# Minibinder edits against a KTSC domain-containing protein

The binder covered a surface of short strands and adjoining loops on a KTSC domain-containing protein from Enterobacterales. This patch mixed hydrophobic and charged side chains with backbone available for hydrogen bonding. All structures and binding changes here came from a computer model that scored predicted interfaces, not from measurement.

Target sequence: MLFQDVTSSKIKTIGYYPSEKILEIVFIASGTYQYVGVSAKTHKAFLEAKSKGRFFDGVIKDKYLCRKIG

Starting design, a helical minibinder of 83 residues: MKKLKKKLKKLIKEFNKLQRKFDKLGAQFDMNTPEAKKVWKLQANFDEMSEETLIEAINIMINLIKKLKKKIKEQKKKKKKQQ

Predicted structure:
Amino acid sequence: MLFQDVTSSKIKTIGYYPSEKILEIVFIASGTYQYVGVSAKTHKAFLEAKSKGRFFDGVIKDKYLCRKIG
Amino acid sequence: MKKLKKKLKKLIKEFNKLQRKFDKLGAQFDMNTPEAKKVWKLQANFDEMSEETLIEAINIMINLIKKLKKKIKEQKKKKKKQQ
């Protein structure tokens, strides 16, 4: 529901579904993935990060179950 | 509870790595198999599962993906011989 284009070498778009706690990331090269169980606080921190790629690698990647949707 | 959460975190890391490799392979080969269908079905329900159910589901999916990778390698090897 909340989608935002970002400046990143790796990530095109970050979206978030607050009711479901699903973080959706459109990667420039890899397609679209959903991450399950991501809090609104973590989503806000992601949007505020200076480097979206580093935040993803350190905080999101392999910390939440993911599924590819596109 | 603490032990269960730690086990789940470890499995998530392992599963996400394996899934990325599986997605790459799926783009190259026919993935209309019972194992692939089971993996996709389990993934669709992740957000409704308890931590205990998730651990069991992830273990099942890891084993299914490993079986699929082995089958795909056999298909690739067989394809090369026929060419």
């Amino acid at each position: 529901m909340l989608f935002q284009d970002v400046t990143s070498s790796k990530i095109k778009t970050i979206g978030y579904y607050p009711s479901e706690k699903i973080l959706e990331i459109v990667f420039i090269a890899s397609g679209t993935y959903q991450y399950v169980g991501v809090s609104a606080k973590t989503h806000k921190a992601f949007l505020e990060a200076k480097s979206k790629g580093r935040f993803f690698d350190g905080v999101i990647k392999d910390k939440y179950l993911c599924r590819k949707i596109g | 509870m603490k032990k269960l959460k730690k086990k789940l975190k470890k499995l998530i890391k392992e599963f996400n790595k394996l899934q990325r490799k599986f997605d790459k392979l799926g783009a190259q080969f026919d993935m209309n198999t019972p194992e692939a269908k089971k993996v996709w079905k389990l993934q669709a329900n992740f957000d409704e599962m308890s931590e205990e159910t998730l651990i069991e589901a992830i273990n099942i999916m890891i084993n299914l993906i490993k079986k699929l990778k082995k089958k795909i390698k056999e298909q690739k090897k067989k394809k090369k011989k026929q060419q």

The starting design had no reliable predicted pose. Every edit was made to the binder, and each variant was built on and compared with the best design so far.

## K9E and K17R

K9E and K17R, both in helix 1, gave a variant inferior by the score. One edit reversed a charge and the other preserved one, but the pose stayed uncertain and offered no explanation.

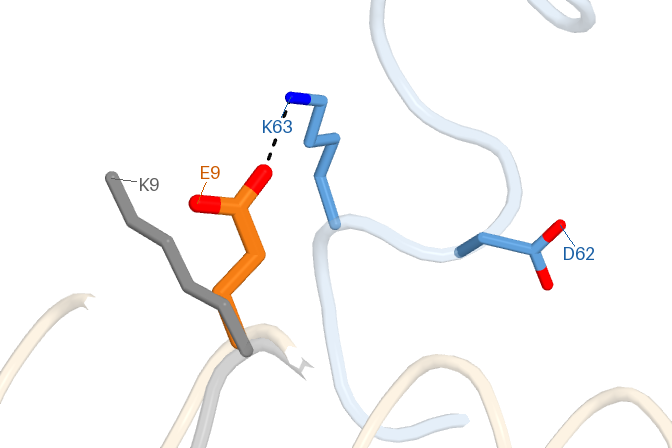
K9E near target Asp62 and Lys63, with the old side chain gray, the new one orange and target residues blue. These views use one predicted model apiece and draw its polar contacts as dashes; the text goes by what most predictions agree on, which may be fewer bonds.

## I12V and D47Q

With I12V and D47Q, the score was essentially unchanged. Val12 in helix 1 settled against target Tyr64 and Leu65, while Gln47, in a loop, found no lasting partner. Neither edit was kept.

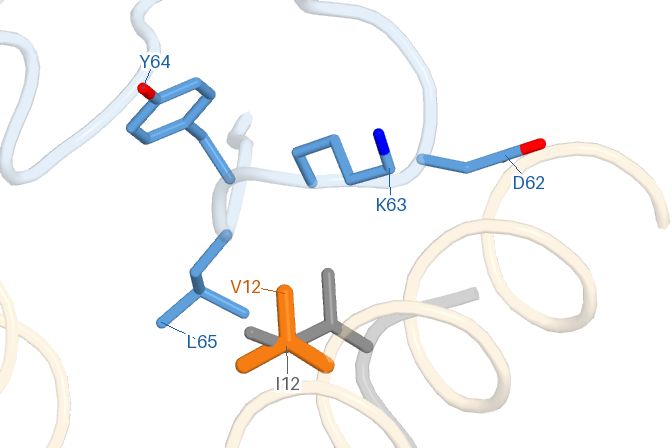
I12V with target Asp62, Lys63, Tyr64 and Leu65.

## E14Y and F15Y

The variant carrying E14Y and F15Y was inferior by the score. Neighboring tyrosines in helix 1 left the binder without a dependable pose, so no contact accounted for the decline.

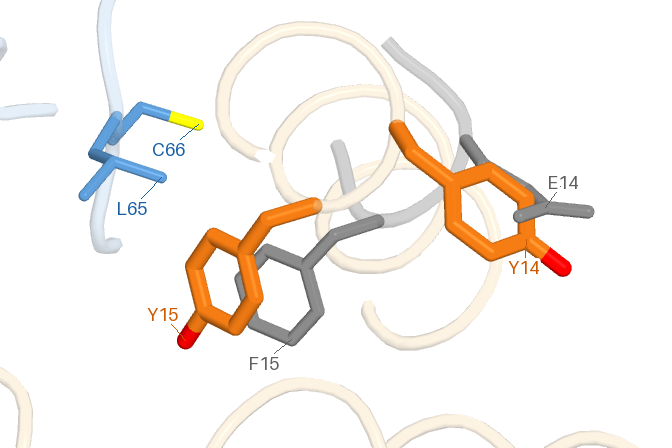
F15Y and E14Y with target Leu65 and Cys66.

## I12D and K13R

I12D with K13R scored as inferior. The placement remained unresolved, though putting a carboxylate where valine had met hydrophobic target side chains may have been costly.

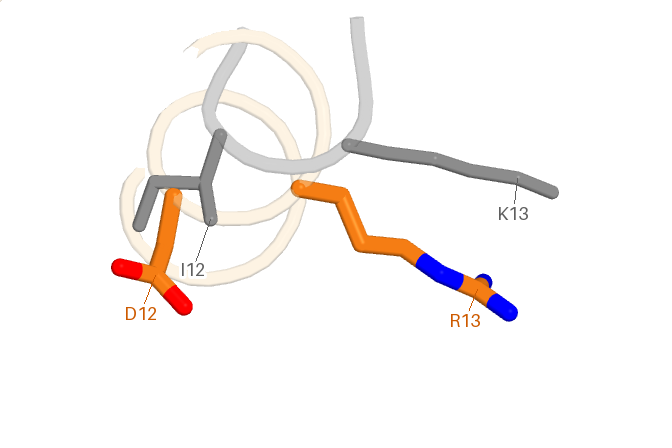
I12D and K13R, with the old binder overlaid on the new pose and no target residue near enough to draw.

## R20V and D23G

R20V and D23G together proved inferior by the score. They removed charges from helix 1 and introduced residues that favor helices less, but no trustworthy pose emerged to show whether that mattered.

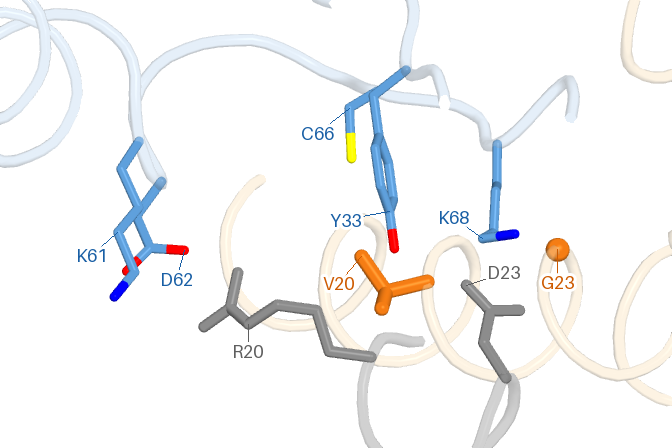
R20V and D23G with target Tyr33, Lys61, Asp62, Cys66 and Lys68.

## I12P and L54H

For I12P and L54H, the score was inferior. Proline could have disrupted helix 1, and histidine made a hydrophobic position in helix 3 more polar. The binding mode was still undefined.

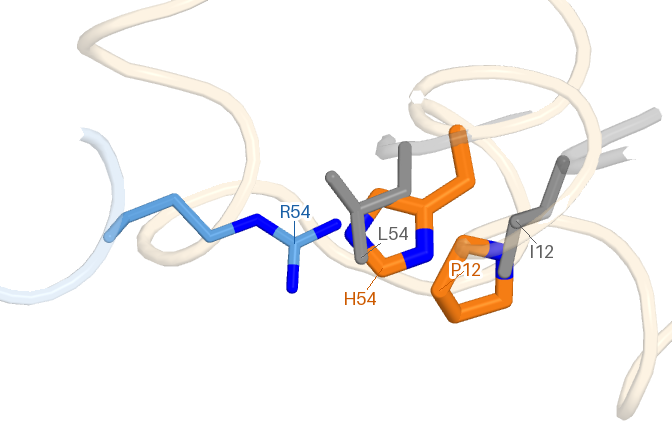
I12P and L54H near target Arg54, with the old binder overlaid on the new pose.

## N16Y and D23N

Combining N16Y and D23N produced an inferior score. Helix 1 gained a bulky ring and lost a negative charge, with no settled interface to explain the result. The starting design remained the best design so far.

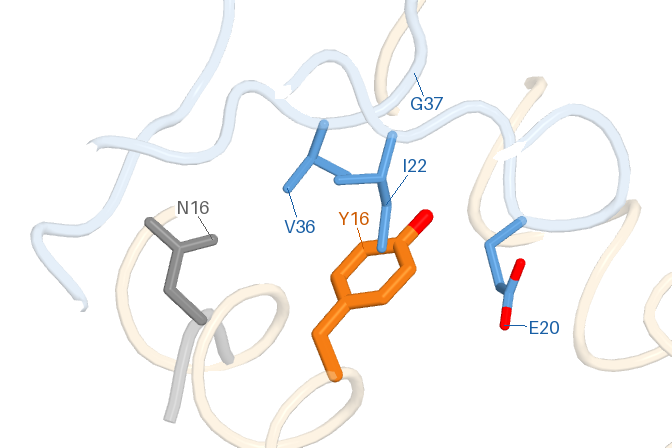
N16Y with target Glu20, Ile22, Val36 and Gly37, the old binder overlaid on the new pose.

## Q28H and K80A

Q28H and K80A made the design far superior by the score, and both were carried forward. A defined pose appeared, in which His28, in the loop after helix 1, lay against target Lys68 and hydrogen-bonded to it. Ala80 in helix 3 made no persistent target contact. The histidine may have helped anchor the binder, but neither edit was tested alone.

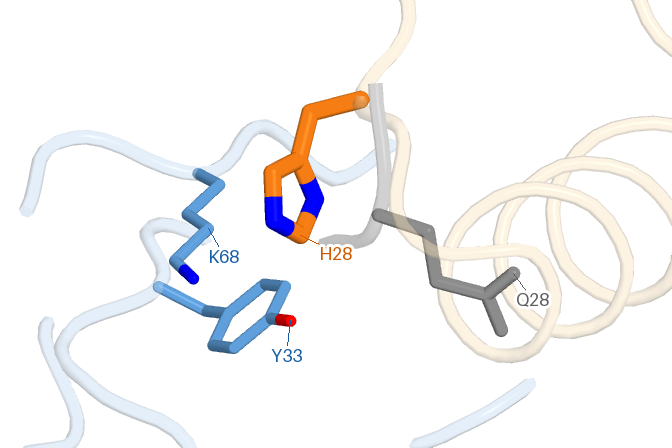
Q28H with target Tyr33 and Lys68, the old binder overlaid on the new pose.

## I12E and F15Q

I12E plus F15Q was far inferior by the score. Ile12 had rested on target Tyr64 and Leu65, and Phe15 on Leu65. With polar replacements the pose became unreliable, suggesting that this patch needed hydrophobic cover.

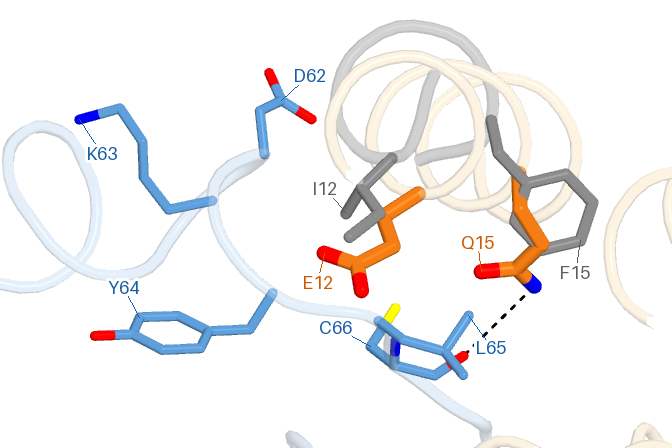
I12E and F15Q with target Asp62, Lys63, Tyr64, Leu65 and Cys66.

## I12W and D23L

After I12W and D23L, the score was markedly inferior. Trp12 retained isoleucine's contacts and also reached target Lys63. Leu23 met target Tyr33 and Lys68 but could not replace aspartate's hydrogen bond to Tyr33. The His28 hydrogen bond also vanished, as did the contact of binder Met31 with target Leu65. Added bulk apparently did not compensate.

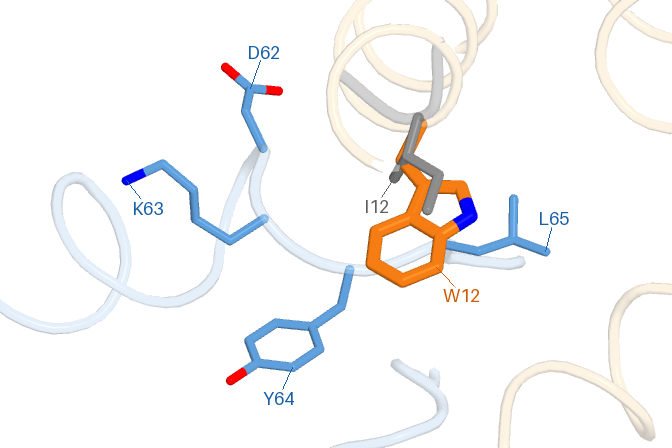
I12W with target Asp62, Lys63, Tyr64 and Leu65.

## N16L and Q43S

The N16L and Q43S variant came out far inferior by the score. Asn16 had hydrogen-bonded to the backbone of target Lys61 and Tyr64 and touched Cys66, while Gln43 in helix 2 had leaned on target Leu65. The pose lost definition, plausibly because leucine's side chain cannot form hydrogen bonds and serine has little reach.

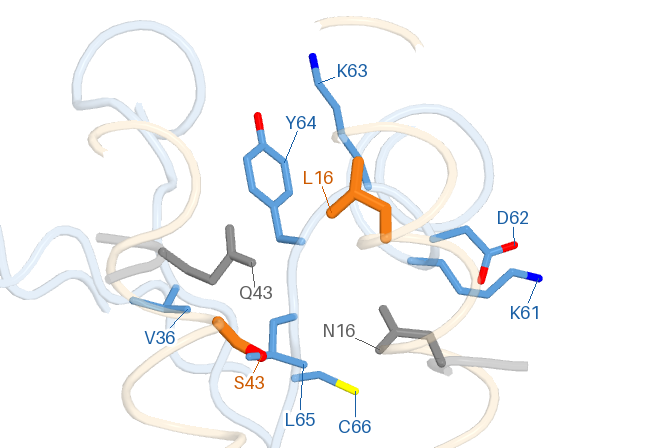
N16L and Q43S on the earlier design's pose, with target Val36 and Lys61 through Cys66.

## K13R and W40Y

K13R and W40Y left the design substantially inferior by the score. Arg13 touched target Asp62 just as lysine had. Trp40 in helix 2 had spanned target Ile22, Gln34, Tyr35, Val36, Leu65, Cys66 and Arg67, whereas Tyr40 reached only Val36, Leu65 and Arg67. Binder Met31 also left Leu65. The smaller ring was the likelier cause.

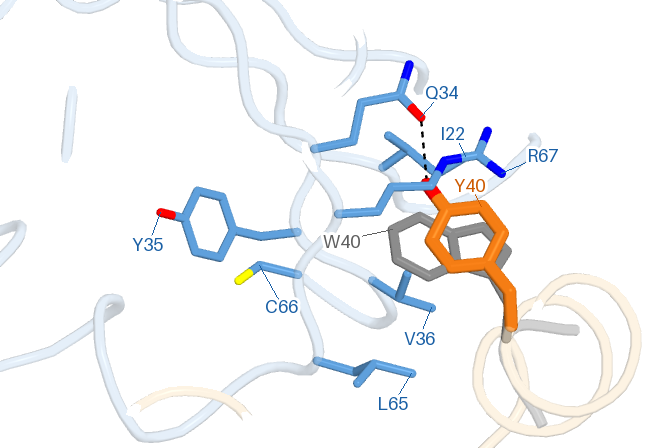
W40Y with target Ile22, Gln34, Tyr35, Val36, Leu65, Cys66 and Arg67.

## N16L and H28F

Pairing N16L with H28F was far inferior by the score. Leu16 exchanged backbone hydrogen bonds for packing against target Asp62 and Leu65, and Phe28 lost hold of target Lys68.

Binder Val39 and Gln43 gained contacts with target Leu65 and Val36, respectively. However, Ile12 left target Tyr64, and Gln19 and Asp23 lost their hydrogen bonds to the target's Cys66 backbone and Tyr33. The polar contacts seemed to have been keeping helix 1 aligned.

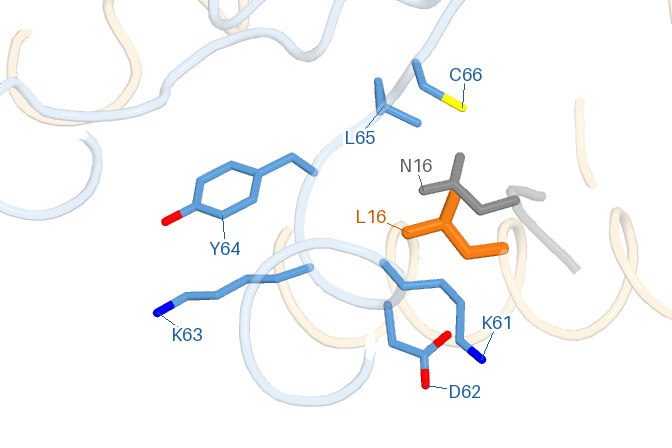
N16L with target Lys61 through Cys66.

## F15Y and R20K

F15Y and R20K yielded a sharply inferior score. Phe15 had covered target Leu65, and Arg20 had formed a salt bridge with target Asp62 despite lying against the like-charged Lys61. The variant could not be placed reliably. The added hydroxyl, the loss of arginine's broad charged group, or both may have been responsible.

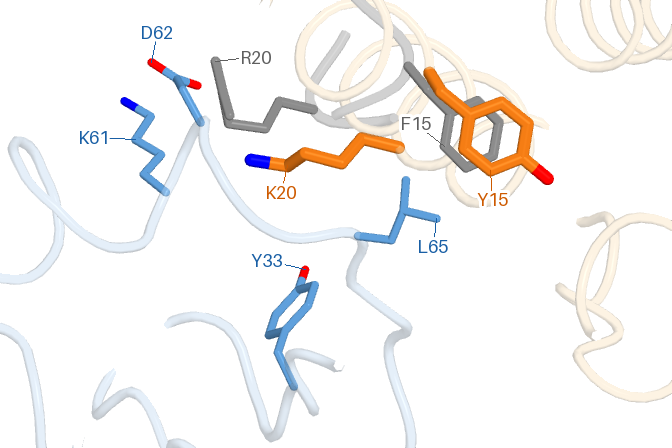
R20K and F15Y with target Tyr33, Lys61, Asp62 and Leu65.

## K13L and K17S

By the score, K13L with K17S was inferior. Position 13 still touched target Asp62 and position 17 still grazed it, but Ile12 lost target Leu65. Removing positive charge beside the aspartate may have weakened the predicted attraction.

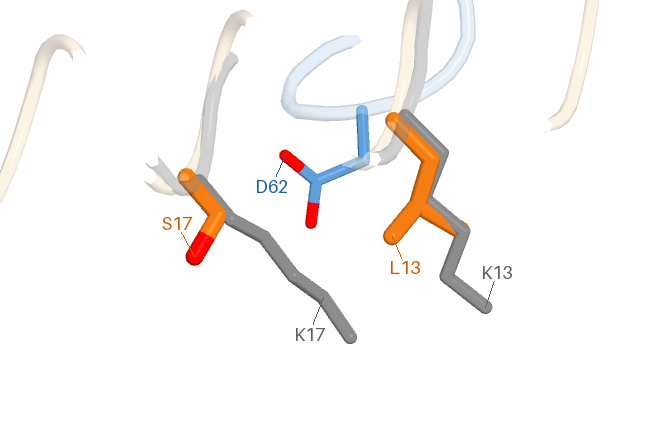
K13L and K17S with target Asp62.

## D23E and Q43M

D23E and Q43M were superior by the score and joined the best design so far. Glu23 preserved the hydrogen bond to target Tyr33 and added packing against it, perhaps through its extra length. Met43 only brushed target Val36, Gly37 and Leu65, where glutamine had rested on Leu65. His28 lost its hydrogen bond to target Lys68, so that bond appeared dispensable. Neither edit could be credited separately.

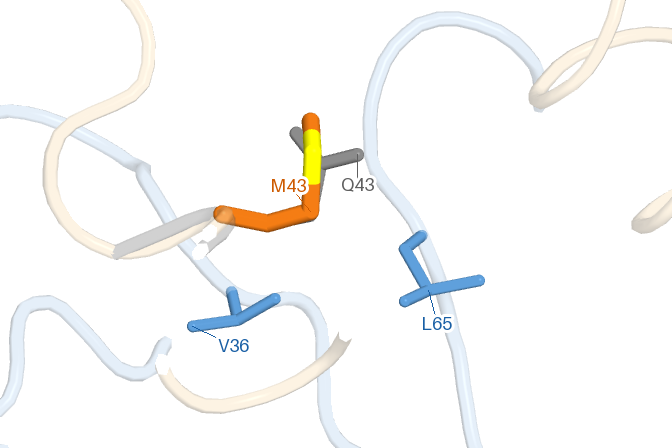
Q43M with target Val36 and Leu65.

## Q19W and R20F

With Q19W and R20F, the design was far inferior by the score. Trp19 traded a hydrogen bond to the target's Cys66 backbone for packing on Tyr33, Cys66, Arg67 and Lys68. Phe20 moved to target Tyr33 and Cys66, giving up the Asp62 salt bridge. Glu23 gained a salt bridge to target Lys68, but Asn16 lost both its packing and a backbone hydrogen bond at target Cys66. Aromatic packing seemed a poor substitute for these polar contacts.

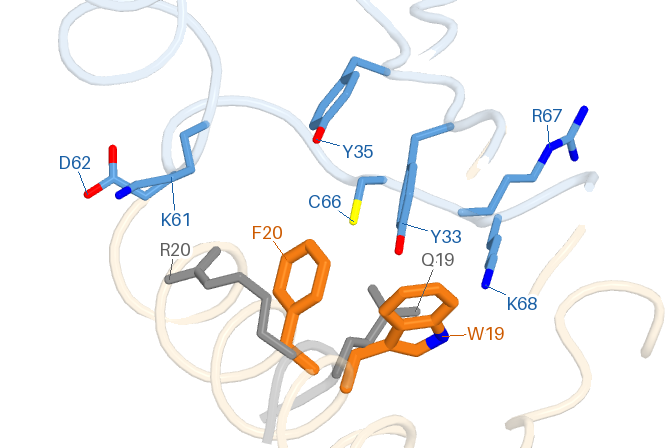
R20F and Q19W with target Tyr33, Tyr35, Lys61, Asp62, Cys66, Arg67 and Lys68.

## The resulting design and what the target favored

The overall best design carried D23E, Q28H, Q43M and K80A. It was far superior to the start by the score and had a confidently predicted interface.

Final sequence: MKKLKKKLKKLIKEFNKLQRKFEKLGAHFDMNTPEAKKVWKLMANFDEMSEETLIEAINIMINLIKKLKKKIKEQKKKKAKQQ

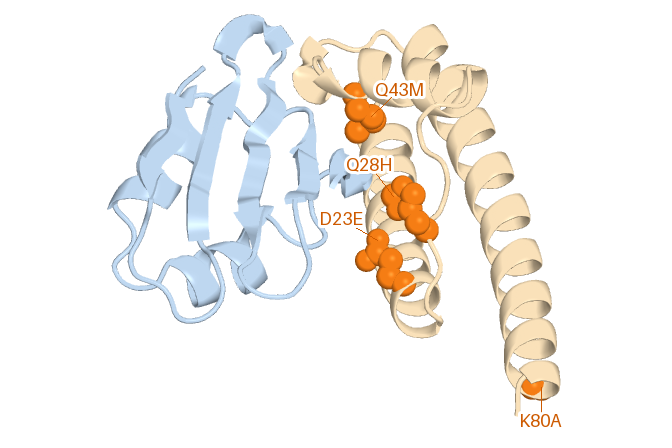
The whole final complex, with the target pale blue, the binder pale orange and side chains differing from the start as orange spheres.

The predictions favored hydrophobic cover for target Leu65, supplied by binder Ile12, Phe15, Met31 and Met61, with the broad ring of Trp40 extending across the neighboring strands. Position 12 appeared to suit a modest branched side chain such as isoleucine or valine.

They also favored specific polar partners. The amides of binder Asn16 and Gln19 bonded to the target backbone, Asn16 at Lys61, Tyr64 and Cys66, and Gln19 at Cys66. Binder Arg20 and Lys13 placed positive charge by target Asp62, Glu23 offered a carboxylate to target Tyr33, and His28 rested against target Lys68.

Because edits came in pairs, these preferences were inferences. The predictions argued against charge, proline or great bulk at binder position 12, added polarity at 15, a smaller ring at 40, and hydrophobic replacements at 16, 19, 20, 23 or 28.